Sequence changes in a three-helix minibinder against the archaeal RNA polymerase subunit Rpo5

The target is Rpo5, a subunit of the DNA-directed RNA polymerase of archaea, here from the TACK group; the sequence shown may be one domain of it: MRSSSKKKIDISNHELVPKHEILQLEEAYKLVKELGIKPEQLPWIRASDPVAKSIGAKPGDIIKITRKSPFTGESVTYRYVITG
The binder is a minibinder of 93 residues, and its starting sequence is: GESKKERKARAILKRRKAYYERGKRFYTKLFNEAESKEDKELVAAYFSMFVDFAIEDAIAMMKKMSSKKVKAGFRKAMKQQKKDADKMLALAQ

Folding the sequences together gives this model.
């Protein structure tokens, strides 16, 4: 039978690639409460964005983006997923 | 004649350019290895994000600098980096 093993690009765990995680509901609530903002006030990313799609993010989700930089160290940013 | 502060700023610019070129090489290799349009689009999106972060870091660093010549170097580098990202996105289409 035909093998369906197409090799996908493996870019995880590389220092140059930011990690993307969809926040659990409790995490998202805590974040926006701590920041004193509405979720929509976070920078946006469209659900159609290839990265957002690749992790299964849907409108209303908050994505936690963790990156490492030799200049600034570790930094964490967040994006709110919008329609489109 | 170059001040100690200017030498430091120029060294920072040089190190940032080297780091960026390493990243560009990494993402270019992934892009070329990607076989599907979907995978090429994904790599290009990650590279665009890498470029955006590099630009954000450069802007933050420029705020700490007084040398107009070194700042001009940062701006020139950021402009080219944006072009690199746009090019890869276009190639993924």
């Amino acid at each position: 039978m035909r093998s369906s093993s197409k090799k996908k690009i493996d870019i995880s765990n590389h220092e140059l690639v930011p990690k993307h995680e969809i926040l659990q509901l409790e995490e998202a609530y805590k974040l926006v409460k701590e920041l004193g903002i509405k979720p929509e006030q976070l920078p946006w990313i469209r659900a159609s964005d290839p990265v957002a799609k690749s992790i299964g993010a849907k409108p209303g989700d908050i994505i936690k983006i963790t990156r490492k930089s030799p200049f600034t160290g570790e930094s964490v940013t967040y994006r709110y997923v919008i329609t489109g | 004649g170059e001040s100690k502060k200017e030498r430091k700023a120029r060294a920072i610019l040089k190190r940032r350019k080297a780091y960026y070129e390493r990243g560009k090489r990494f993402y270019t290799k992934l892009f070329n290895e990607a076989e599907s349009k979907e995978d090429k689009e994904l790599v290009a999106a990650y590279f665009s994000m890498f470029v955006d972060f590099a630009i954000e870091d450069a802007i933050a660093m420029m705020k700490k600098m007084s040398s107009k010549k070194v700042k001009a170097g940062f701006r020139k580098a950021m402009k080219q980096q944006k072009k690199d990202a746009d090019k890869m996105l276009a190639l993924a289409q």

All structures and outcomes described here are computed, not measured, and experiments could disagree with them. In the starting model, helices 1 and 2 of the binder cover a largely nonpolar surface of the target. From helix 1, binder Y19 contacts target L16, P70 and F71, F26 contacts H14, L16 and V17, and Y27 contacts V17 and hydrogen-bonds to the backbone of L16. From helix 2, L42 rests against P50, V51 and S54, Y46 against I11, V17 and V51, and F53 against P18, I65 and R67. Charge borders this surface: binder R22 pairs with target E15, and binder D57 pairs with target R67. Each variant below is built on the best design so far and compared with it.

The first variant is I12L/R22E, both on helix 1. I12 has no steady contact with the target, while R22 forms the salt bridge with target E15. In the event of I12L/R22E, predicted affinity for the target will probably stay put, and the starting design remains the best. L12 now reaches target F71, but E22 gives up the salt bridge and only grazes L16. A small nonpolar gain may offset the lost ion pair, though the two changes are not separated.

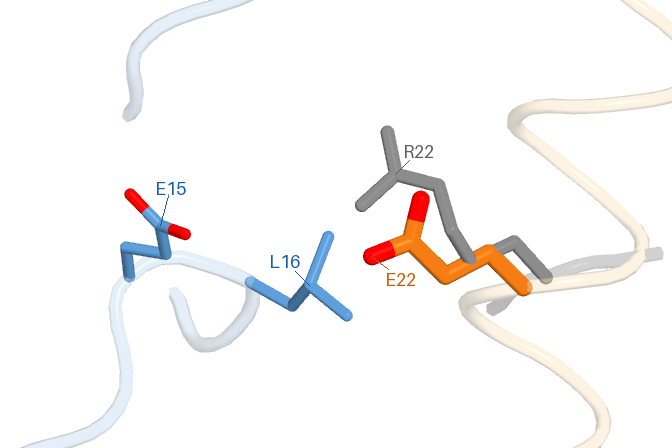
Close-up of R22E near target residues E15 and L16, with the old side chain in gray, the new one in orange and the target in blue. Dashes in these pictures mark polar contacts in a single prediction; only those that persist from model to model count as bonds in the text.

The next variant is I55K, on helix 2, where I55 has no steady contact with the target. The predicted call on I55K is no difference, so the starting design is kept. K55 does not touch the target either, which probably explains why exchanging a nonpolar side chain for a charged one matters so little to the interface.

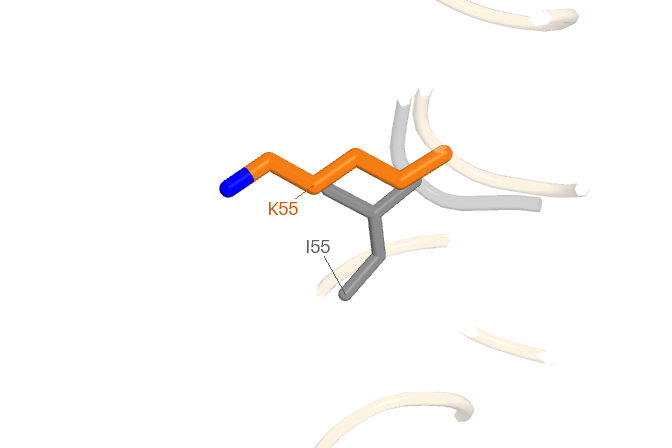
Close-up of I55K, with no target residue close enough to be drawn.

E41D/Y46L/D57N changes three positions on helix 2. E41 lightly touches target P50, Y46 contacts I11, V17 and V51, and D57 holds the salt bridge with R67. E41D/Y46L/D57N, when placed in the best design so far, is predicted to shift binding unfavorably, and it is not carried forward. D41 rests on P50 and L46 keeps all three of the tyrosine's contacts, but N57 no longer pairs with R67 and only brushes T72. Loss of the negative charge at position 57 is a likely contributor, since neutral asparagine cannot form a salt bridge.

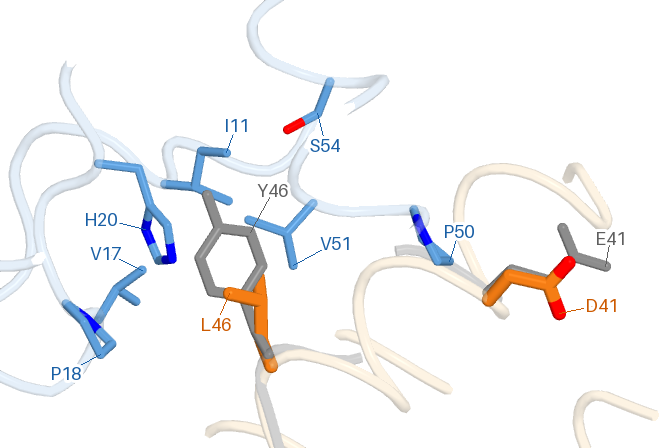
Close-up of Y46L and E41D near target residues I11, V17, P18, H20, P50, V51 and S54.

R22E/E41K/F53N combines one change on helix 1 with two on helix 2. R22 pairs with target E15, E41 lightly touches P50, and F53 lies against P18, I65 and R67. Under R22E/E41K/F53N, predicted affinity for the target goes down, and the starting design still stands. E22 has no steady contact and K41 still only skims P50. N53 hydrogen-bonds to R67 but loses P18 and I65. The small polar side chain probably cannot replace the nonpolar contact of phenylalanine, although the share of each change is unknown.

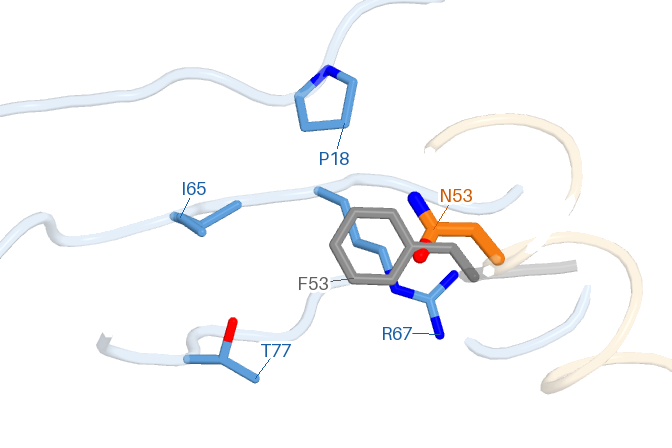
Close-up of F53N near target residues P18, I65, R67 and T77.

Y19F/F26W/F53H alters three aromatic residues. Y19 touches target L16, P70 and F71; F26 touches H14, L16 and V17; F53 touches P18, I65 and R67. Given Y19F/F26W/F53H, the model would expect binding that is diminished, and the best design so far is unchanged. F19 keeps every contact of the tyrosine, and W26 adds I11 to those of F26. H53, however, loses I65, and the unchanged Y27 loses its hydrogen bond to the backbone of L16. The more polar histidine may suit the nonpolar spot at I65 less well, but the three changes cannot be told apart.

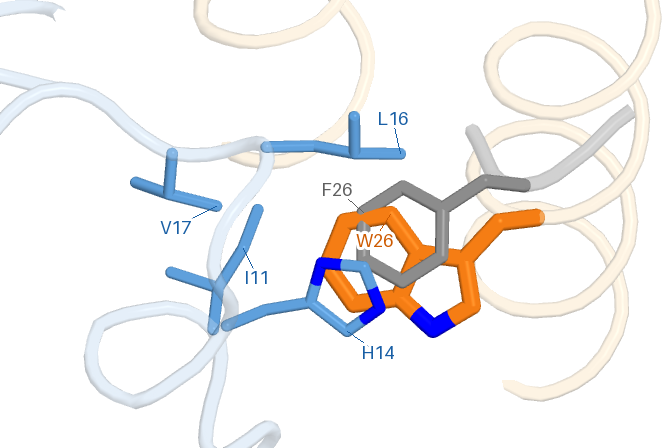
Close-up of F26W near target residues I11, H14, L16 and V17.

R22E/M49K/K69E places one change on each helix. R22 pairs with target E15, M49 contacts P18 and H20, and K69, on helix 3, has no steady contact with the target. When R22E/M49K/K69E is introduced, the complex with the target is predicted to be tighter, and this variant becomes the best design so far. E22 only grazes L16, and E69 remains clear of the target. K49 contacts H20 and V51 and forms a salt bridge with target D49. That new pairing of opposite charges is a plausible source of the gain, but no variant tests M49K alone.

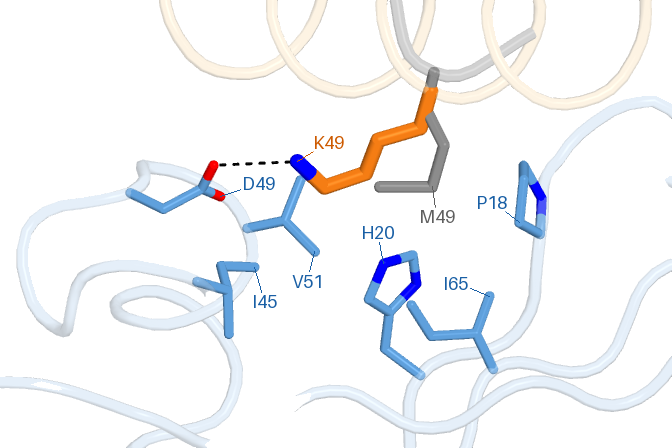
Close-up of M49K near target residues P18, H20, I45, D49, V51 and I65.

K14N is a single change on helix 1, at a residue with no steady contact with the target. In the event of K14N, predicted affinity will probably stay put, so lysine remains at position 14. N14 does not reach the target either, and a position outside the interface would be expected to tolerate such a change.

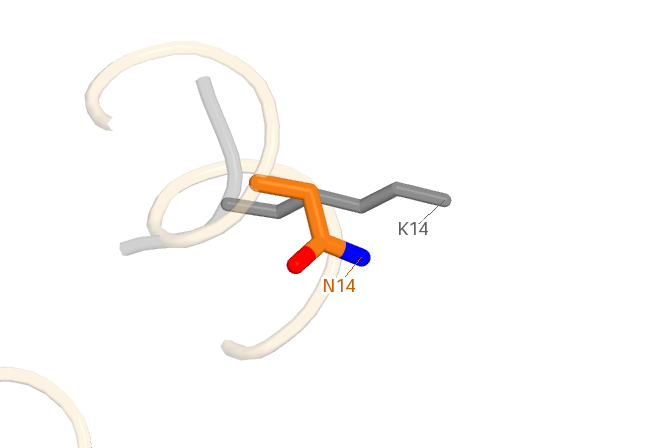
Close-up of K14N, with no target residue close enough to be drawn.

Y19N/E41Y/L42I touches both binding helices. Y19 contacts target L16, P70 and F71, E41 lightly touches P50, and L42 contacts P50, V51 and S54. The predicted call on Y19N/E41Y/L42I is worse, and the variant is set aside. N19 loses all steady contact with the target, while I42 keeps only P50. Y41 does settle on P50, but this evidently does not compensate. The loss of nonpolar contact at positions 19 and 42 is the likely reason, with their shares unresolved.

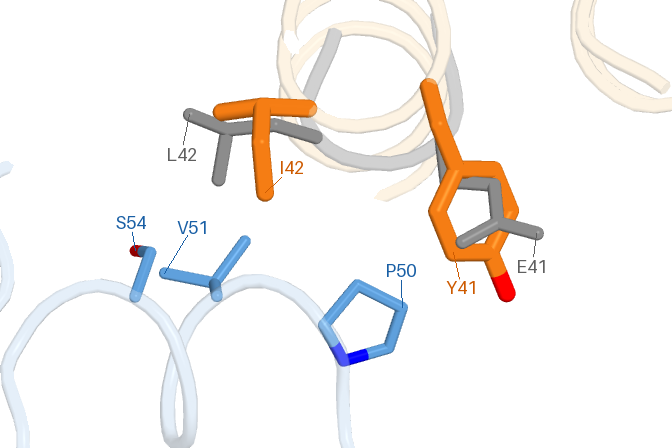
Close-up of L42I and E41Y near target residues P50, V51 and S54.

E35F/A45E/K49I changes the loop after helix 1 and two sites on helix 2. In the best design so far, E35 pairs with target K6, A45 rests on P50, and K49 contacts H20 and V51 while pairing with D49. E35F/A45E/K49I, when placed in that design, is predicted to shift binding very unfavorably, and it is not kept. F35 has no steady contact, and I49 touches P18 and H20 but cannot pair with D49. E45 touches D49, P50 and V51, which puts two negative charges close together. The variant thus loses two salt bridges and gains a likely repulsion, a combination that fits the large predicted drop.

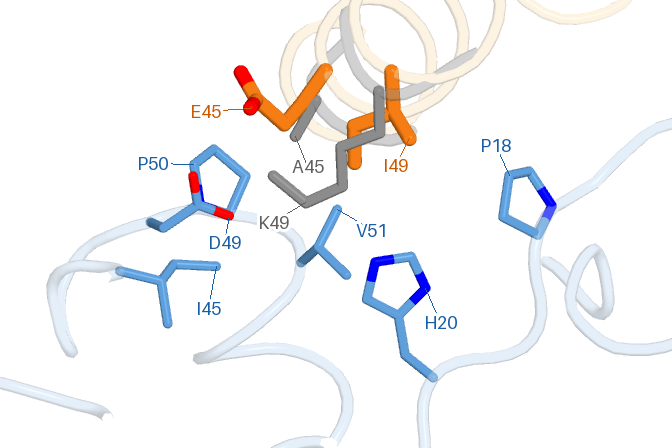
Close-up of K49I and A45E near target residues P18, H20, I45, D49, P50 and V51.

I12L/R16H lies on helix 1. I12 has no steady contact with the target, and R16 rests on target F71. Under I12L/R16H, predicted affinity for the target goes up, and the pair is carried forward. L12 now lightly touches F71, and H16 stays against it. An aromatic histidine may suit the phenylalanine ring better than arginine does, but the contacts hardly change and the two changes are not separated.

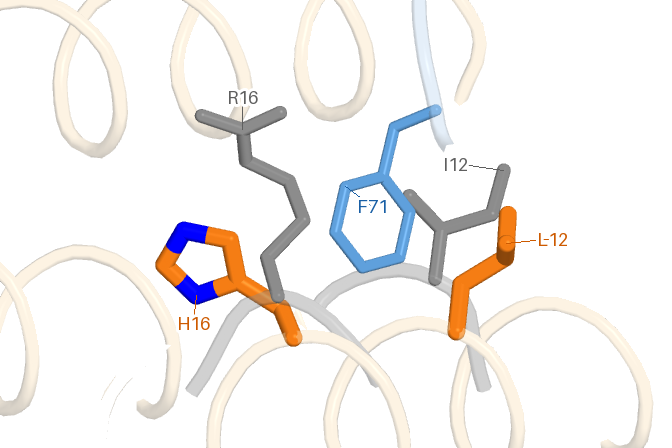
Close-up of R16H and I12L near target residue F71.

L12Y/F53W enlarges one side chain on each binding helix. L12 lightly touches target F71, and F53 contacts P18, I65 and R67. Given L12Y/F53W, the model would expect binding that is greatly diminished, and the best design so far is unchanged. Y12 still only skims F71, while H16 loses its contact there. W53 keeps P18 and R67 and adds K68 and S69, but loses I65. Tryptophan may be too large for the place that phenylalanine occupies, though L12Y could also contribute.

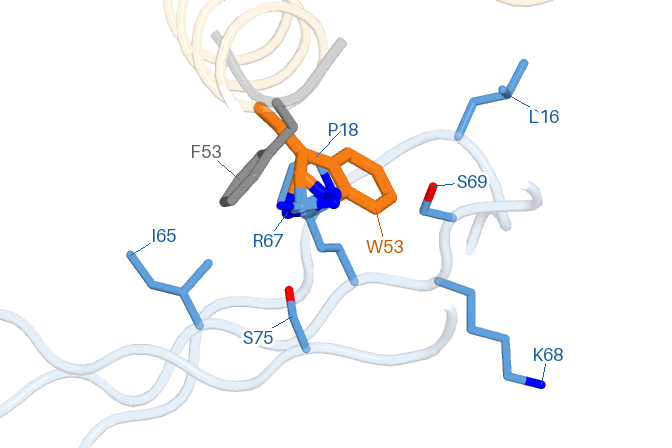
Close-up of F53W near target residues L16, P18, I65, R67, K68, S69 and S75.

R15W/F50D pairs a helix 1 change with one on helix 2. R15 rests on target F71, and F50 lightly touches L16 and P18. When R15W/F50D is introduced, the complex with the target is predicted to be far weaker, and neither change is kept. The model does not settle on a reliable placement for this variant, so its new contacts cannot be read. A charged aspartate in place of F50 may be poorly suited to nonpolar surroundings, but the contacts do not establish a cause.

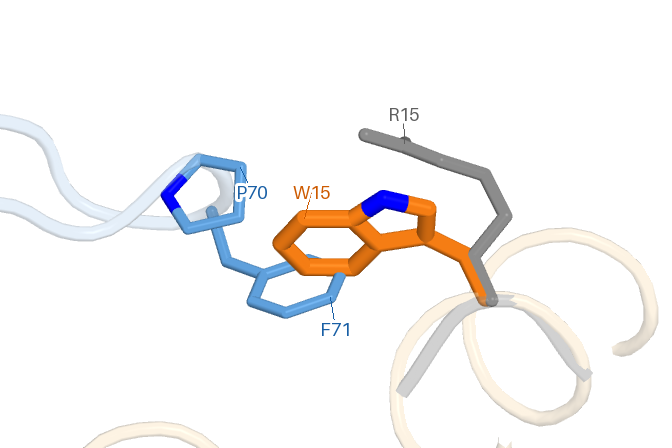
Close-up of R15W, with the variant laid onto the earlier design's pose, near target residues P70 and F71.

E41D/L42F/F53W changes three positions on helix 2. E41 lightly touches target P50, L42 contacts P50, V51 and S54, and F53 contacts P18, I65 and R67. In the event of E41D/L42F/F53W, predicted affinity will probably decrease sharply, and the earlier residues stay. Here too the modelled placement is unreliable, so no new contacts can be described. Added bulk at positions 42 and 53 may be hard to accommodate, but this remains a guess.

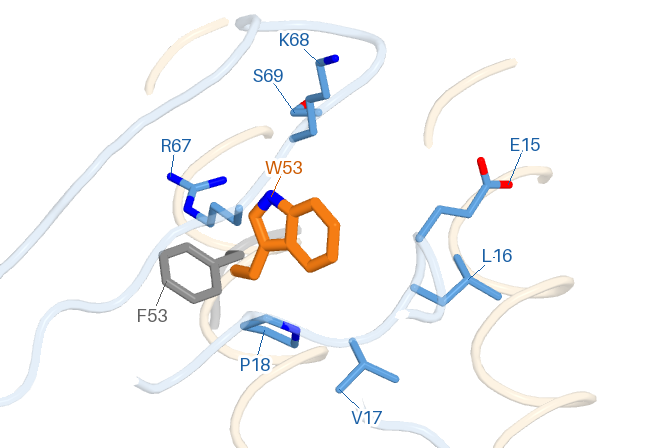
Close-up of F53W near target residues E15, L16, V17, P18, R67, K68 and S69.

M61V is a single change on helix 2, at a residue that rests on target F71. The predicted call on M61V is better, and valine is carried forward. V61 still contacts F71, while the surroundings rearrange: L12 now rests firmly on F71, and Y19 hydrogen-bonds to the backbone of K68. In exchange, H16 and Y19 lose F71, and D57 loses a hydrogen bond to T72. The smaller side chain may allow this rearrangement, but the mixed contacts do not fully explain the gain.

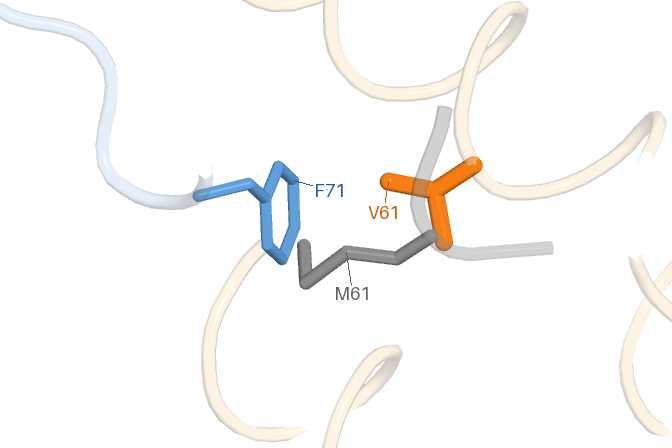
Close-up of M61V near target residue F71.

E22K/Y27F/K49R again spans both binding helices. E22 contacts target L16, Y27 contacts V17 and hydrogen-bonds to the backbone of L16, and K49 contacts H20 and V51 while pairing with D49. E22K/Y27F/K49R, when placed in the best design so far, is predicted to shift binding very unfavorably, so all three positions revert. K22 only grazes L16. F27 contacts L16 and V17 but, without a hydroxyl group, cannot make the tyrosine's hydrogen bond. R49 keeps the salt bridge with D49, yet lies near target R79, a like charge. The lost hydrogen bond and this repulsion are both plausible causes.

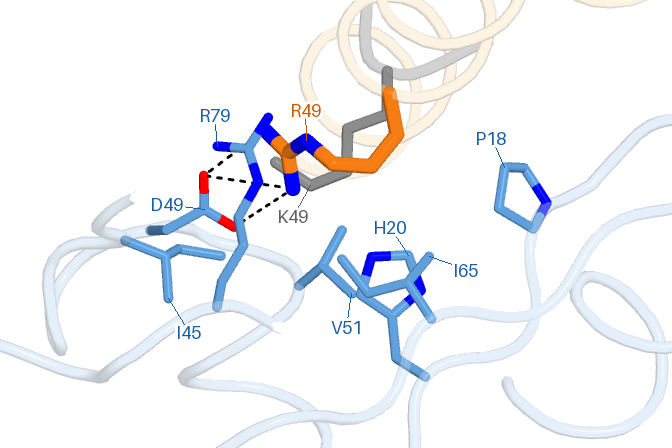
Close-up of K49R near target residues P18, H20, I45, D49, V51, I65 and R79.

L12F/Y19S changes two helix 1 residues. L12 rests on target F71, and Y19 contacts L16 and P70 and hydrogen-bonds to the backbone of K68. Under L12F/Y19S, predicted affinity for the target goes down, and the best design so far is retained. F12 keeps its contact with F71, and H16 regains one there. S19 keeps only P70, losing both L16 and the hydrogen bond. The small serine side chain probably cannot span what tyrosine does, which makes Y19S the likelier cause.

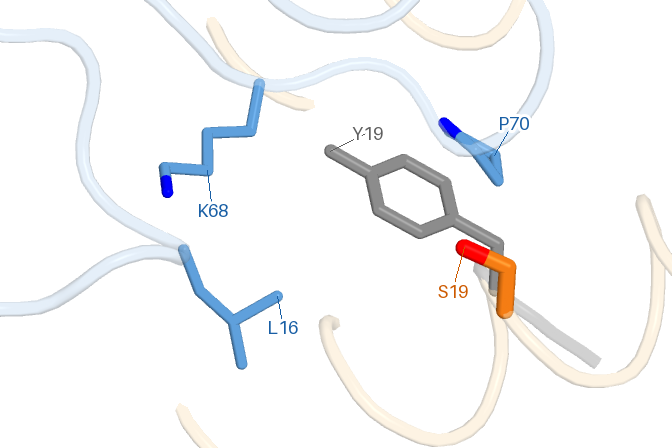
Close-up of Y19S near target residues L16, K68 and P70.

F26I/L42Y/D57E changes one residue on helix 1 and two on helix 2. F26 contacts target H14, L16 and V17; L42 contacts P50, V51 and S54; D57 pairs with R67, hydrogen-bonds to S69 and touches F71. Given F26I/L42Y/D57E, the model would expect binding that is greatly diminished, and none of the changes is kept. I26 loses V17, Y42 keeps only P50, and E57 keeps the hydrogen bond to S69 but loses the salt bridge with R67. Even with its charge preserved, the longer glutamate may not fit this position as well, but the damage cannot be assigned to one change.

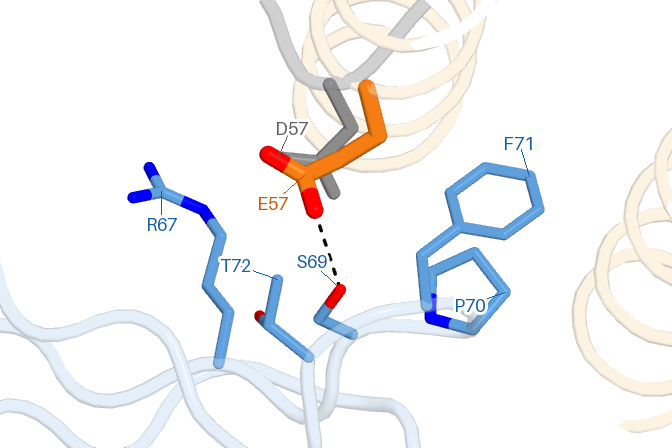
Close-up of D57E near target residues R67, S69, P70, F71 and T72.

The overall best design is therefore the one that reached its present form with M61V. It carries I12L, R16H, R22E, M49K, M61V and K69E, and its binding is predicted to be far better than that of the starting design: GESKKERKARALLKRHKAYYEEGKRFYTKLFNEAESKEDKELVAAYFSKFVDFAIEDAIAVMKKMSSKEVKAGFRKAMKQQKKDADKMLALAQ

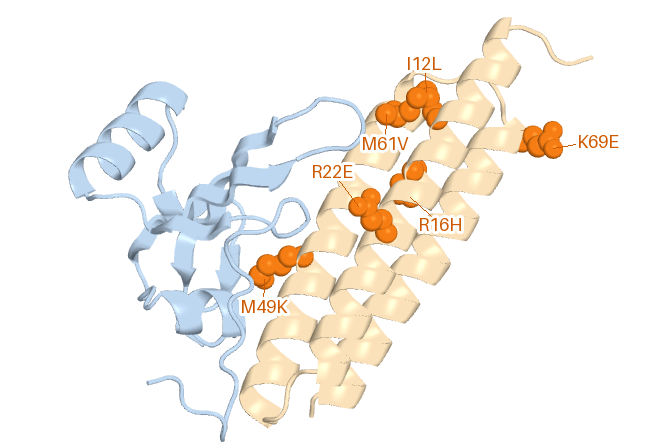
The whole final complex, with the target in pale blue, the binder in pale orange and the side chains that differ from the start as orange spheres.

Taken together, the predictions favor a binder that covers the nonpolar surface of Rpo5 with well-fitted side chains and places charge only where the target offers a partner. On helix 1, Y19, F26 and Y27 carry much of the contact with L16, V17 and their neighbors. Cutting Y19 down to asparagine or serine removes contacts and accompanies weaker predicted binding, and Y27 is best left as a tyrosine that can hydrogen-bond to the backbone of L16. On helix 2, L42 favors leucine: isoleucine and tyrosine both shrink its contacts, and phenylalanine appears only in a poorly placed model. F53 favors phenylalanine, since every variant with asparagine, histidine or tryptophan there is predicted to be worse, though always alongside other changes.

Charge needs equal care. Position 49 seems to want a lysine facing target D49, position 57 an aspartate facing R67, and position 45 a small neutral residue rather than an acid near D49. Around target F71, a leucine at 12, a histidine at 16 and a valine at 61 accompany the predicted gains, although only M61V is tested alone. Positions 14 and 55, which do not touch the target, offer little leverage in these models. What to avoid, on this evidence, is polar or undersized replacements in the nonpolar contacts, extra bulk at 53, and like charges brought together.